Interviewer: How does an antibody grip a patch that mixes arginines, acidic side chains and hydrophobic residues?

Designer: It has to pair charges and satisfy polar groups while covering the hydrophobic parts. Here the patch belongs to a DNA-binding XRE family transcriptional regulator from an unclassified Sphingomonas, possibly just one domain of it. All structures and outcomes we discuss are computed, not measured.

Interviewer: The target sequence is MILIVRGATGNIAVDATAMDVRQRLGQNIRRLRRARGLAQEKFALQFGIDRTYVSGIERGARNPTVTIVQRFADALEVPIAELFAEHE

The starting antibody Fv, numbered sequentially along each chain, is VH: QVQLVESGGGSVQPGRSLRLSCEASGFTFSKYDMHWVRQPPGKGLEWVSSISKKGRYIAYADSVKGRFTISRDNARNSLYLQMNSLRLEDTAFYYCAKSSRITVREILALDYWGQGTLVTVSS VL: QSVLTQPPSASGTPGQRVTISCSGSSSIIGDDGAYWYQQLPGTAPKLLIYRSNKRASGVPDRFSGSRSGTSASLAISGLRSEDEADYYCAAADSSEALGRVFGTGTKVTVL

The two are predicted to dock like this:
Amino acid sequence: MILIVRGATGNIAVDATAMDVRQRLGQNIRRLRRARGLAQEKFALQFGIDRTYVSGIERGARNPTVTIVQRFADALEVPIAELFAEHE
Amino acid sequence: QVQLVESGGGSVQPGRSLRLSCEASGFTFSKYDMHWVRQPPGKGLEWVSSISKKGRYIAYADSVKGRFTISRDNARNSLYLQMNSLRLEDTAFYYCAKSSRITVREILALDYWGQGTLVTVSS
Amino acid sequence: QSVLTQPPSASGTPGQRVTISCSGSSSIIGDDGAYWYQQLPGTAPKLLIYRSNKRASGVPDRFSGSRSGTSASLAISGLRSEDEADYYCAAADSSEALGRVFGTGTKVTVL
Repeated sequence: MILIVRGATGNIAVDATAMDVRQRLGQNIRRLRRARGLAQEKFALQFGIDRTYVSGIERGARNPTVTIVQRFADALEVPIAELFAEHE
Repeated sequence: QVQLVESGGGSVQPGRSLRLSCEASGFTFSKYDMHWVRQPPGKGLEWVSSISKKGRYIAYADSVKGRFTISRDNARNSLYLQMNSLRLEDTAFYYCAKSSRITVREILALDYWGQGTLVTVSS
Repeated sequence: QSVLTQPPSASGTPGQRVTISCSGSSSIIGDDGAYWYQQLPGTAPKLLIYRSNKRASGVPDRFSGSRSGTSASLAISGLRSEDEADYYCAAADSSEALGRVFGTGTKVTVL
């Protein structure tokens, strides 16, 4: 996968661009949520939070607190470390 | 040292019910997702059902949805499969299997399996 | 239903290299890759390979896995009589919620 990121010189191949920790968190939450068979809306209801906020976290657009991250791990039934795993 | 021991198999007529049990030892049962996989005699493996470590997330193969119910009792280190409305095609060895990791992304990394219990459905 | 296709049989003489293919759509063999199981006659399956190319604990290095696109491969080098077994690939079908697929199985015979 090539991450679509604009480089300093305009258009670059994004193979070498390091992923933001917020993007890694969001991608892992999305993958784990999908592995549990949950749509964003149902997951948001179980988490007790607005679906737009869940969507924002999954896109890497939000910087949730450590406590919020732990709540996601608990909801997904995984150790908190799995939310930061390097899996793609 | 990890052991998974299935029980409850037997011969039944179509339409009847059976309940399978799997007793676990040698690991912290409540930390792992658990699975049922079946194998008709002389045939290949077929995933049947999975349940997350706390029981919140459950999945079934389409062929058993609505008829089979997976459950677990973490206090007793036990996994169950309630099989209702049994059909001829449900005839198989049923294996209990443990995930090798506590992550859902590696749900097919089943590192320990029981020896299976035979369910025969025949008229 | 999703299918992972394997050849029904493969054979070799002791010391030879045997390979087993496993083909499916990209939605079946996705980012988590493929898994391989060995089933000796009369026994439960045993995990050999996870995430396409990683050996499970205690698995000899003459077993190796690889992946190319929507296909996966298990190779057995230095074939031994105790390798005579059924081999199954597996993958999580990401196009179906919680979908799990085992391959059709390959019987390896040591000649």

The first round makes heavy Asp33→Pro in CDR-H1, heavy Thr103→Val and Arg105→Leu in CDR-H3, and light Asp31→Asn in CDR-L1. What happens?

Designer: The start has no reliable pose, so the old contacts are unknown. The variant ranks worse and is equally hard to place, leaving no structural explanation.

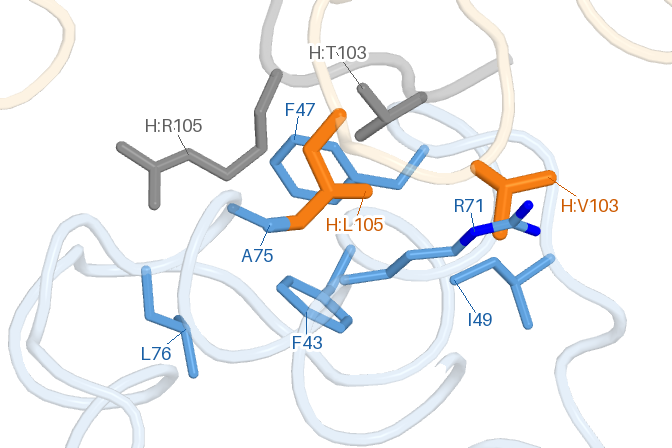
Heavy Arg105→Leu and Thr103→Val are overlaid near target Phe43, Phe47 and Leu76, with old side chains gray, new ones orange and target residues blue. Here and below, any dashes link polar atoms that lie close in one sampled model; the text counts only contacts that most of the models share.

Interviewer: What about heavy Tyr57→Thr in CDR-H2, heavy Ile102→Leu and Val104→Gly, and light Leu98→Ile in CDR-L3?

Designer: Again there are no dependable contacts to begin from. This design is inferior by the score and its pose stays uncertain, so the start remains the parent.

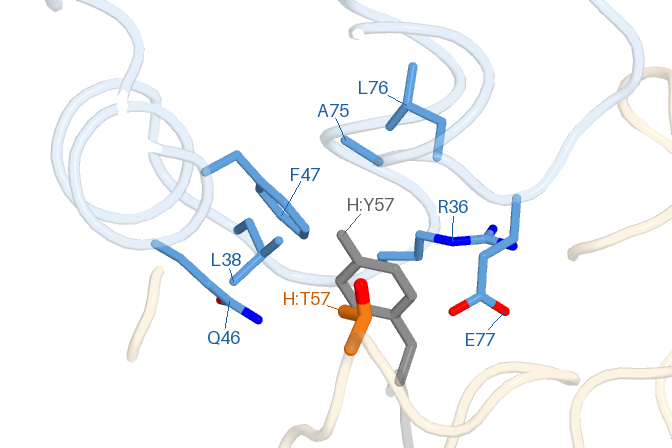
Heavy Tyr57→Thr is shown with target Leu38, Phe47 and Ala75.

Interviewer: And heavy Arg56→Lys, Tyr57→His and Ile102→Tyr, with light Ala92→Pro?

Designer: From the same undefined starting pose, predicted binding is stronger, and this becomes the parent. An interface now emerges. Heavy Lys56 lies against target Glu77, makes backbone hydrogen bonds to Gln46 and Glu77, and bonds to the backbone of Asp74. Heavy His57 rests on target Leu38 and Phe47 and hydrogen-bonds to the Ala75 backbone. Heavy Tyr102 covers target Leu32, Arg36 and Val78 while bonding to the Leu32 backbone. Light Pro92 only grazes target Arg34. Rings that both pack and hydrogen-bond plausibly suit this mixed surface, but no single change can take the credit.

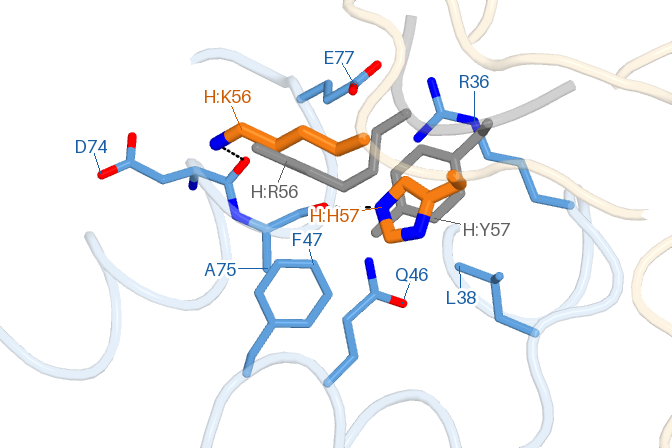
Heavy Tyr57→His and Arg56→Lys appear among target Leu38, Gln46, Phe47 and Glu77.

Interviewer: Next come heavy Ser52→Asp, Lys56→Arg and Tyr102→Leu, with light Asp32→Tyr.

Designer: Heavy Lys56 and Tyr102 hold the contacts just described. Heavy Ser52 touches target Arg36 and hydrogen-bonds to Glu77, while light Asp32 forms a salt bridge with target Arg34. The variant ranks far worse, with no trustworthy pose. An acid beside Glu77 may be repelled, and leucine lacks tyrosine's hydroxyl, but the causes cannot be separated.

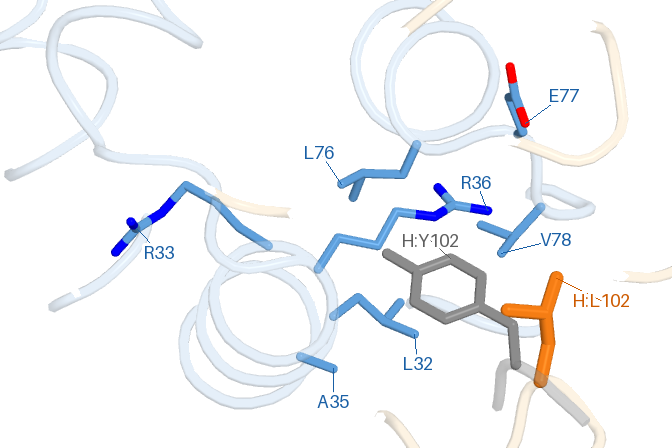
Heavy Tyr102→Leu is overlaid near target Leu32, Arg36 and Val78.

Interviewer: What does light Arg51→Asp do alone?

Designer: This CDR-L2 arginine sits near target Arg31, positive beside positive. Reversing its charge is expected to hurt greatly, and the pose becomes uncertain. The contacts don't explain this, since simple electrostatics suggests the opposite.

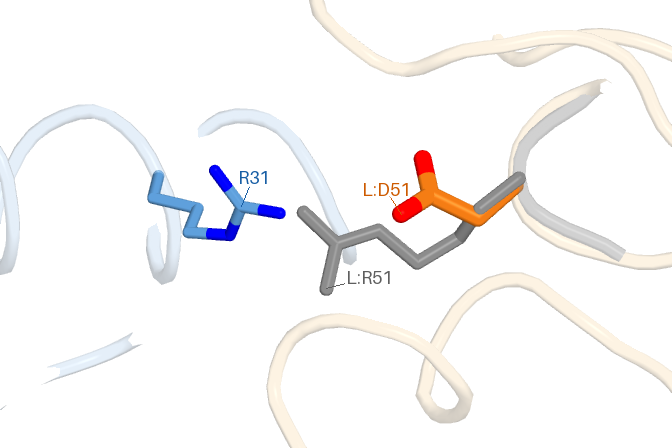
Light Arg51→Asp is overlaid beside target Arg31.

Interviewer: How about light Ala97→Ser?

Designer: The alanine, in CDR-L3, just brushes target Gly37. Serine ranks better and is carried forward. It too only brushes Gly37, while heavy His57 gains contact with target Arg36. A small polar group may suit this loop edge, though the local contacts reveal little.

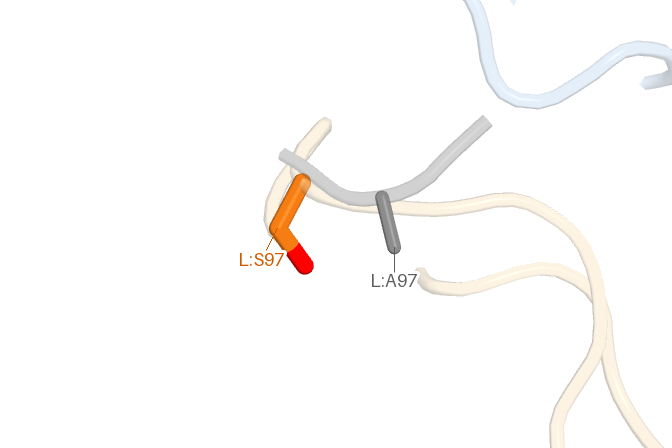
Light Ala97→Ser is overlaid, with no target residue close enough to draw.

Interviewer: Suppose we make heavy Gly55→Trp and Arg105→Tyr, with light Ser97→Leu and Leu98→Ile.

Designer: Heavy Gly55 hydrogen-bonds through its backbone to target Glu77, and heavy Arg105 bonds to the backbone of target Glu86. Both light residues skim target Gly37. Predicted binding is much weaker, with no dependable pose. Tryptophan might crowd the loop around Glu77, but any of the changes could contribute.

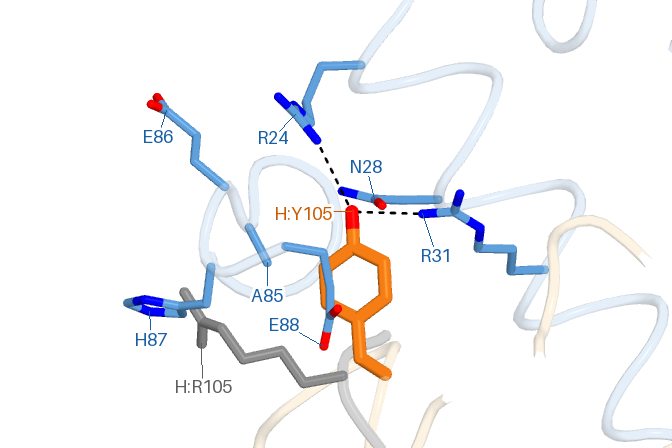
Heavy Arg105→Tyr is shown near target Ala85, Glu86 and His87.

Interviewer: And heavy Arg105→Tyr by itself?

Designer: That isolates the residue bonded to the target's Glu86 backbone. The design is far inferior by the score and cannot be placed reliably, so this change alone could account for the previous round. Arginine's flexible reach and positive charge probably suit the target's acidic tail.

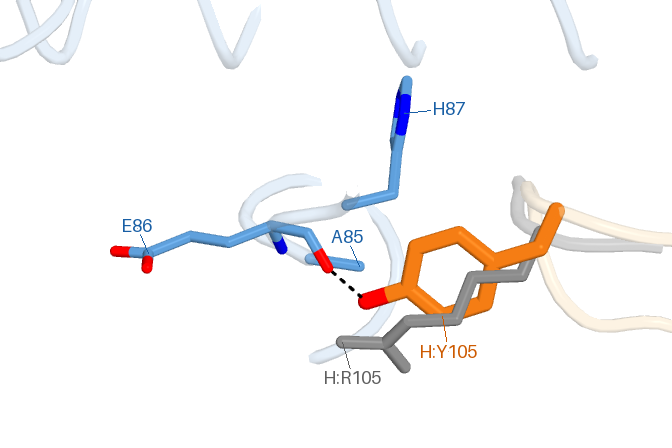
Heavy Arg105→Tyr appears beside target Ala85, Glu86 and His87.

Interviewer: What follows from heavy Leu110→Ile with light Asp32→Tyr?

Designer: Heavy Leu110, in CDR-H3, has no lasting target contact, and in this parent light Asp32 only grazes target Arg31 and Arg34. The pair is expected to help, and both are kept. Heavy Ile110 still makes no steady contact, but light Tyr32 lies on target Ala35 and hydrogen-bonds to the Arg31 backbone. Light Asp31 also gains a salt bridge with target Arg34, and light Leu98 settles against target Arg36. The tyrosine's added coverage of the helix is the likelier cause, though it is not isolated.

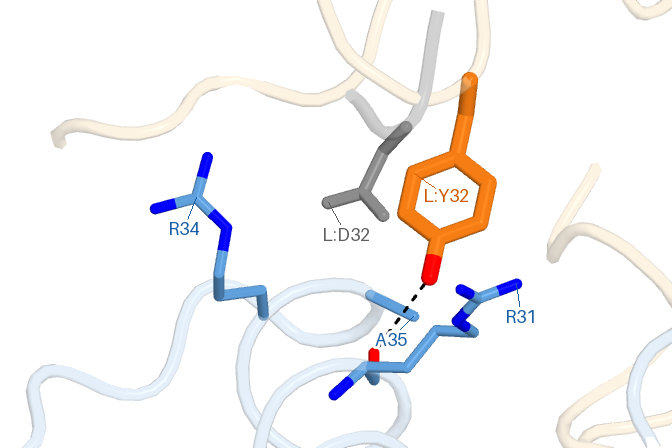
Light Asp32→Tyr is shown with target Arg31, Arg34 and Ala35.

Interviewer: Now light Ser52→Asn and Glu96→Val?

Designer: Light Ser52 holds no steady contact, and light Glu96 skims target Arg36 and Gly37. The ranking is essentially unchanged, so the parent stays. Asparagine is no more engaged, and valine just brushes Gly37, which suggests both positions are peripheral.

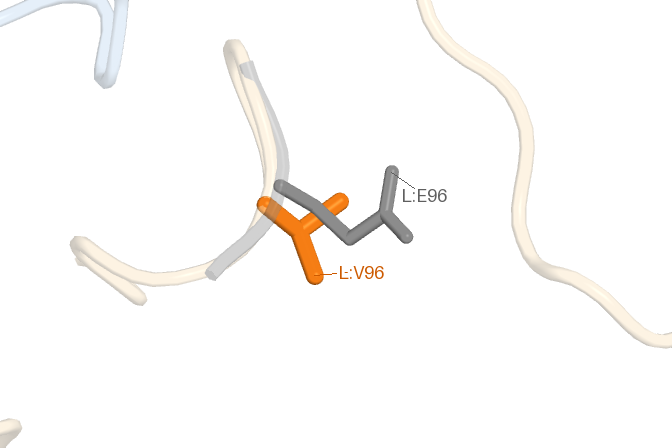
Light Glu96→Val is shown, with no target residue within drawing range.

Interviewer: Take heavy Asp33→Ser, Lys54→Thr and Tyr102→Arg, with light Tyr32→Phe.

Designer: Heavy Asp33 forms a salt bridge with target Arg36, although it also lies near the like-charged Glu77. Heavy Lys54 rests against that glutamate and bonds to it through its backbone. Both tyrosines pack and hydrogen-bond on the helix bearing target Leu32 and Ala35. The result ranks far worse, without a credible pose. Losing the salt bridge and both tyrosine hydroxyls, while placing arginine near target Arg36, offers several possible causes.

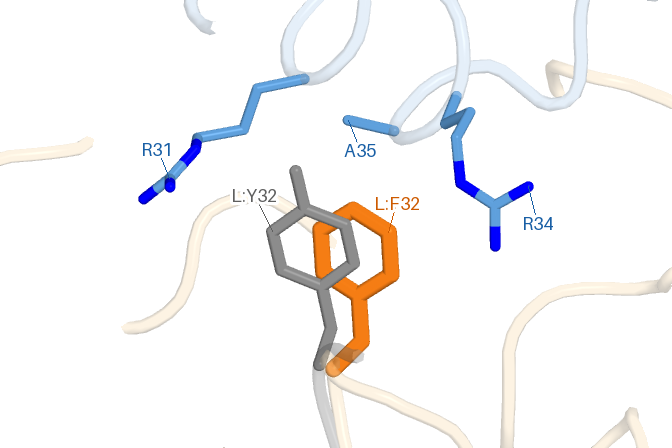
Light Tyr32→Phe is overlaid near target Arg31, Arg34 and Ala35.

Interviewer: What about heavy Lys53→Ile, Thr103→Ala, Arg105→Glu and Leu108→Thr?

Designer: Heavy Lys53 packs and hydrogen-bonds with target Glu77. Heavy Thr103 touches target Glu82, heavy Arg105 holds the Glu86 backbone, and heavy Leu108 covers target Ala35. Together the changes are expected to hurt badly, and no clear pose survives. Removing positive charge near two target glutamates is a plausible reason, in keeping with the earlier result at heavy 105.

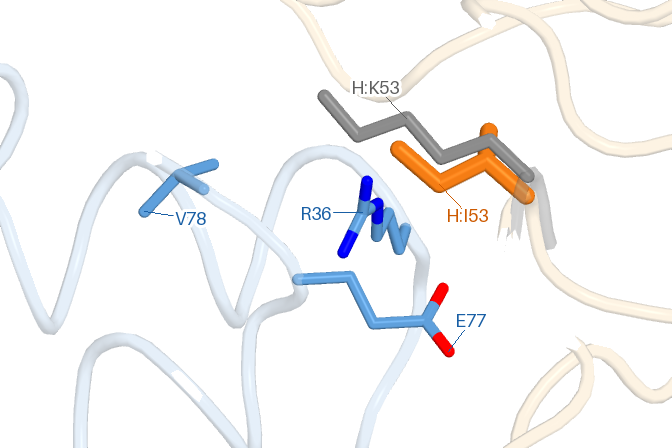
Heavy Lys53→Ile is shown with target Arg36, Glu77 and Val78.

Interviewer: And the conservative heavy Asp33→Asn?

Designer: The aspartate pairs with target Arg36 while sitting close to Glu77. With asparagine, predicted binding is far weaker and the pose is unresolved. Shape is nearly preserved, so the charge seems to matter, with the salt bridge apparently outweighing any repulsion from Glu77.

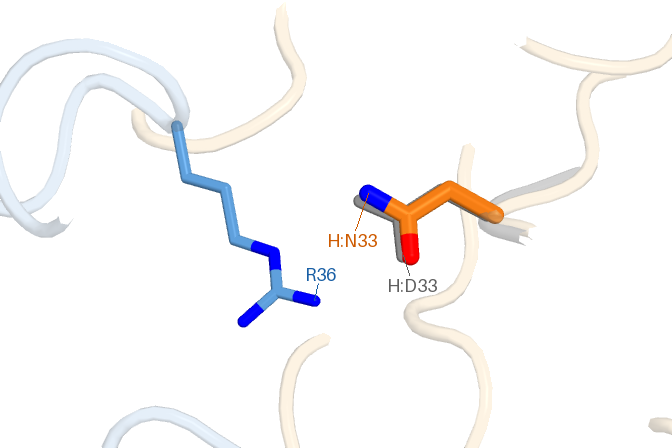
Heavy Asp33→Asn is overlaid beside target Arg36.

Interviewer: What if heavy Asp33→Gly accompanies heavy Tyr102→Leu?

Designer: Both old residues contact target Arg36, one by charge and the other by packing, and the tyrosine also engages target Leu32 and Val78. This design ranks much worse and lacks a reliable pose. Losing the aspartate's charge could be enough, so the leucine's own cost is unknown.

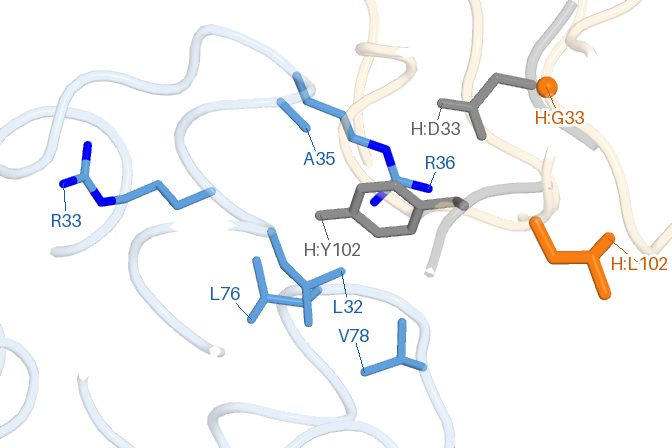
Heavy Tyr102→Leu and Asp33→Gly are overlaid near target Leu32, Arg36 and Val78.

Interviewer: Consider heavy Lys31→Asp with light Ile28→Asn, Ser52→Asn and Glu96→Val.

Designer: Only light Glu96 reaches the target, glancing off Arg36 and Gly37. The combination is superior by the score and becomes the parent. None of the new residues makes steady contact. Meanwhile heavy Val104 leaves target Ala85, light Tyr32 leaves target Ala35, and light Asp31 loses its salt bridge, so the contacts don't explain the gain. Since the changes at light 52 and 96 were neutral together, heavy Asp31 or light Asn28 may be acting indirectly.

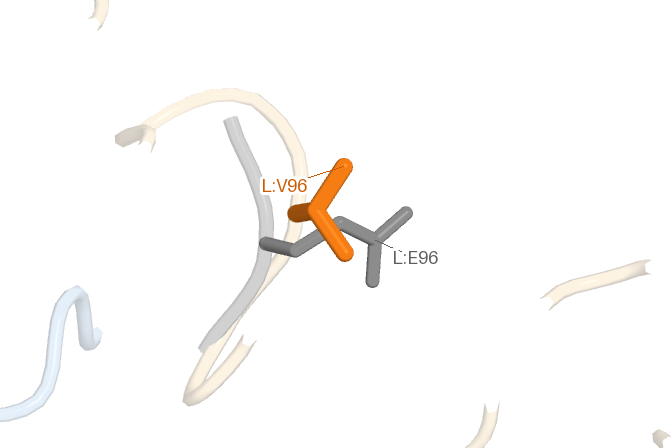
Light Glu96→Val is shown, with no target residue near enough to include.

Interviewer: How do heavy Lys56→Arg, His57→Tyr and Leu108→Asp fare with light Ser97→Ala?

Designer: Heavy Lys56 bonds to target Gln46, Asp74 and Glu77 and touches Phe47. Heavy His57 sits on target Leu38 and Phe47, and heavy Leu108 on target Ala35. Light Ser97 now hydrogen-bonds to the target's Gly37 backbone. The variant ranks worse and is set aside. Heavy Arg56 forms a salt bridge with Glu77 but loses lysine's other contacts. Heavy Tyr57 keeps Leu38 and the Ala75 bond, trading Phe47 for Arg36 and Glu77. Heavy Asp108 and light Ala97 hardly engage. Heavy Gly55 and light Leu98 also lose backbone hydrogen bonds, and new contacts with target Arg31 and Ala35 apparently do not compensate.

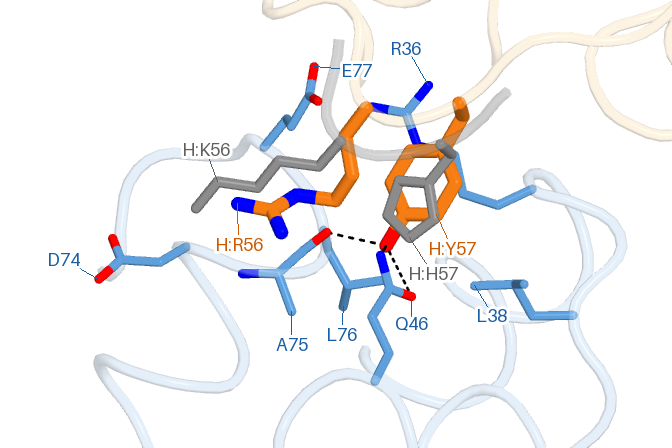
Heavy His57→Tyr and Lys56→Arg appear among target Arg36, Leu38, Gln46 and Glu77.

Interviewer: Which design comes out best?

Designer: The parent from round fifteen ranks far better than the start and has a confident predicted interface. It carries heavy Asp31, Lys56, His57, Tyr102 and Ile110, with light Asn28, Tyr32, Asn52, Pro92, Val96 and Ser97.

Its sequence is VH: QVQLVESGGGSVQPGRSLRLSCEASGFTFSDYDMHWVRQPPGKGLEWVSSISKKGKHIAYADSVKGRFTISRDNARNSLYLQMNSLRLEDTAFYYCAKSSRYTVREILAIDYWGQGTLVTVSS VL: QSVLTQPPSASGTPGQRVTISCSGSSSNIGDYGAYWYQQLPGTAPKLLIYRNNKRASGVPDRFSGSRSGTSASLAISGLRSEDEADYYCAAPDSSVSLGRVFGTGTKVTVL

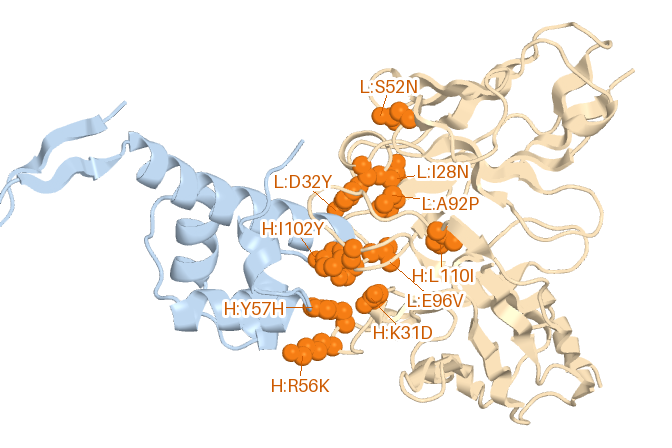
The final complex shows the target in pale blue and the binder in pale orange, with side chains that differ from the start as orange spheres.

Interviewer: So what does this target want from a binder?

Designer: The predictions favor an acid at heavy 33 facing target Arg36, and heavy 52 to 56 surrounding target Glu77 with serine and backbone hydrogen bonds. They also favor arginine at heavy 105 by the acidic tail, and a small polar serine at light 97 near target Gly37.

With support only from grouped changes, they favor lysine at heavy 56, histidine at heavy 57 over target Leu38 and Phe47, and tyrosines at heavy 102 and light 32 that both pack and bond to the target's backbone. Heavy Val104 and Leu108 and light Leu98 supply further hydrophobic contact.

They argue most clearly against neutralizing heavy Asp33, putting tyrosine at heavy 105, or making light Arg51 acidic, however attractive that charge swap looks.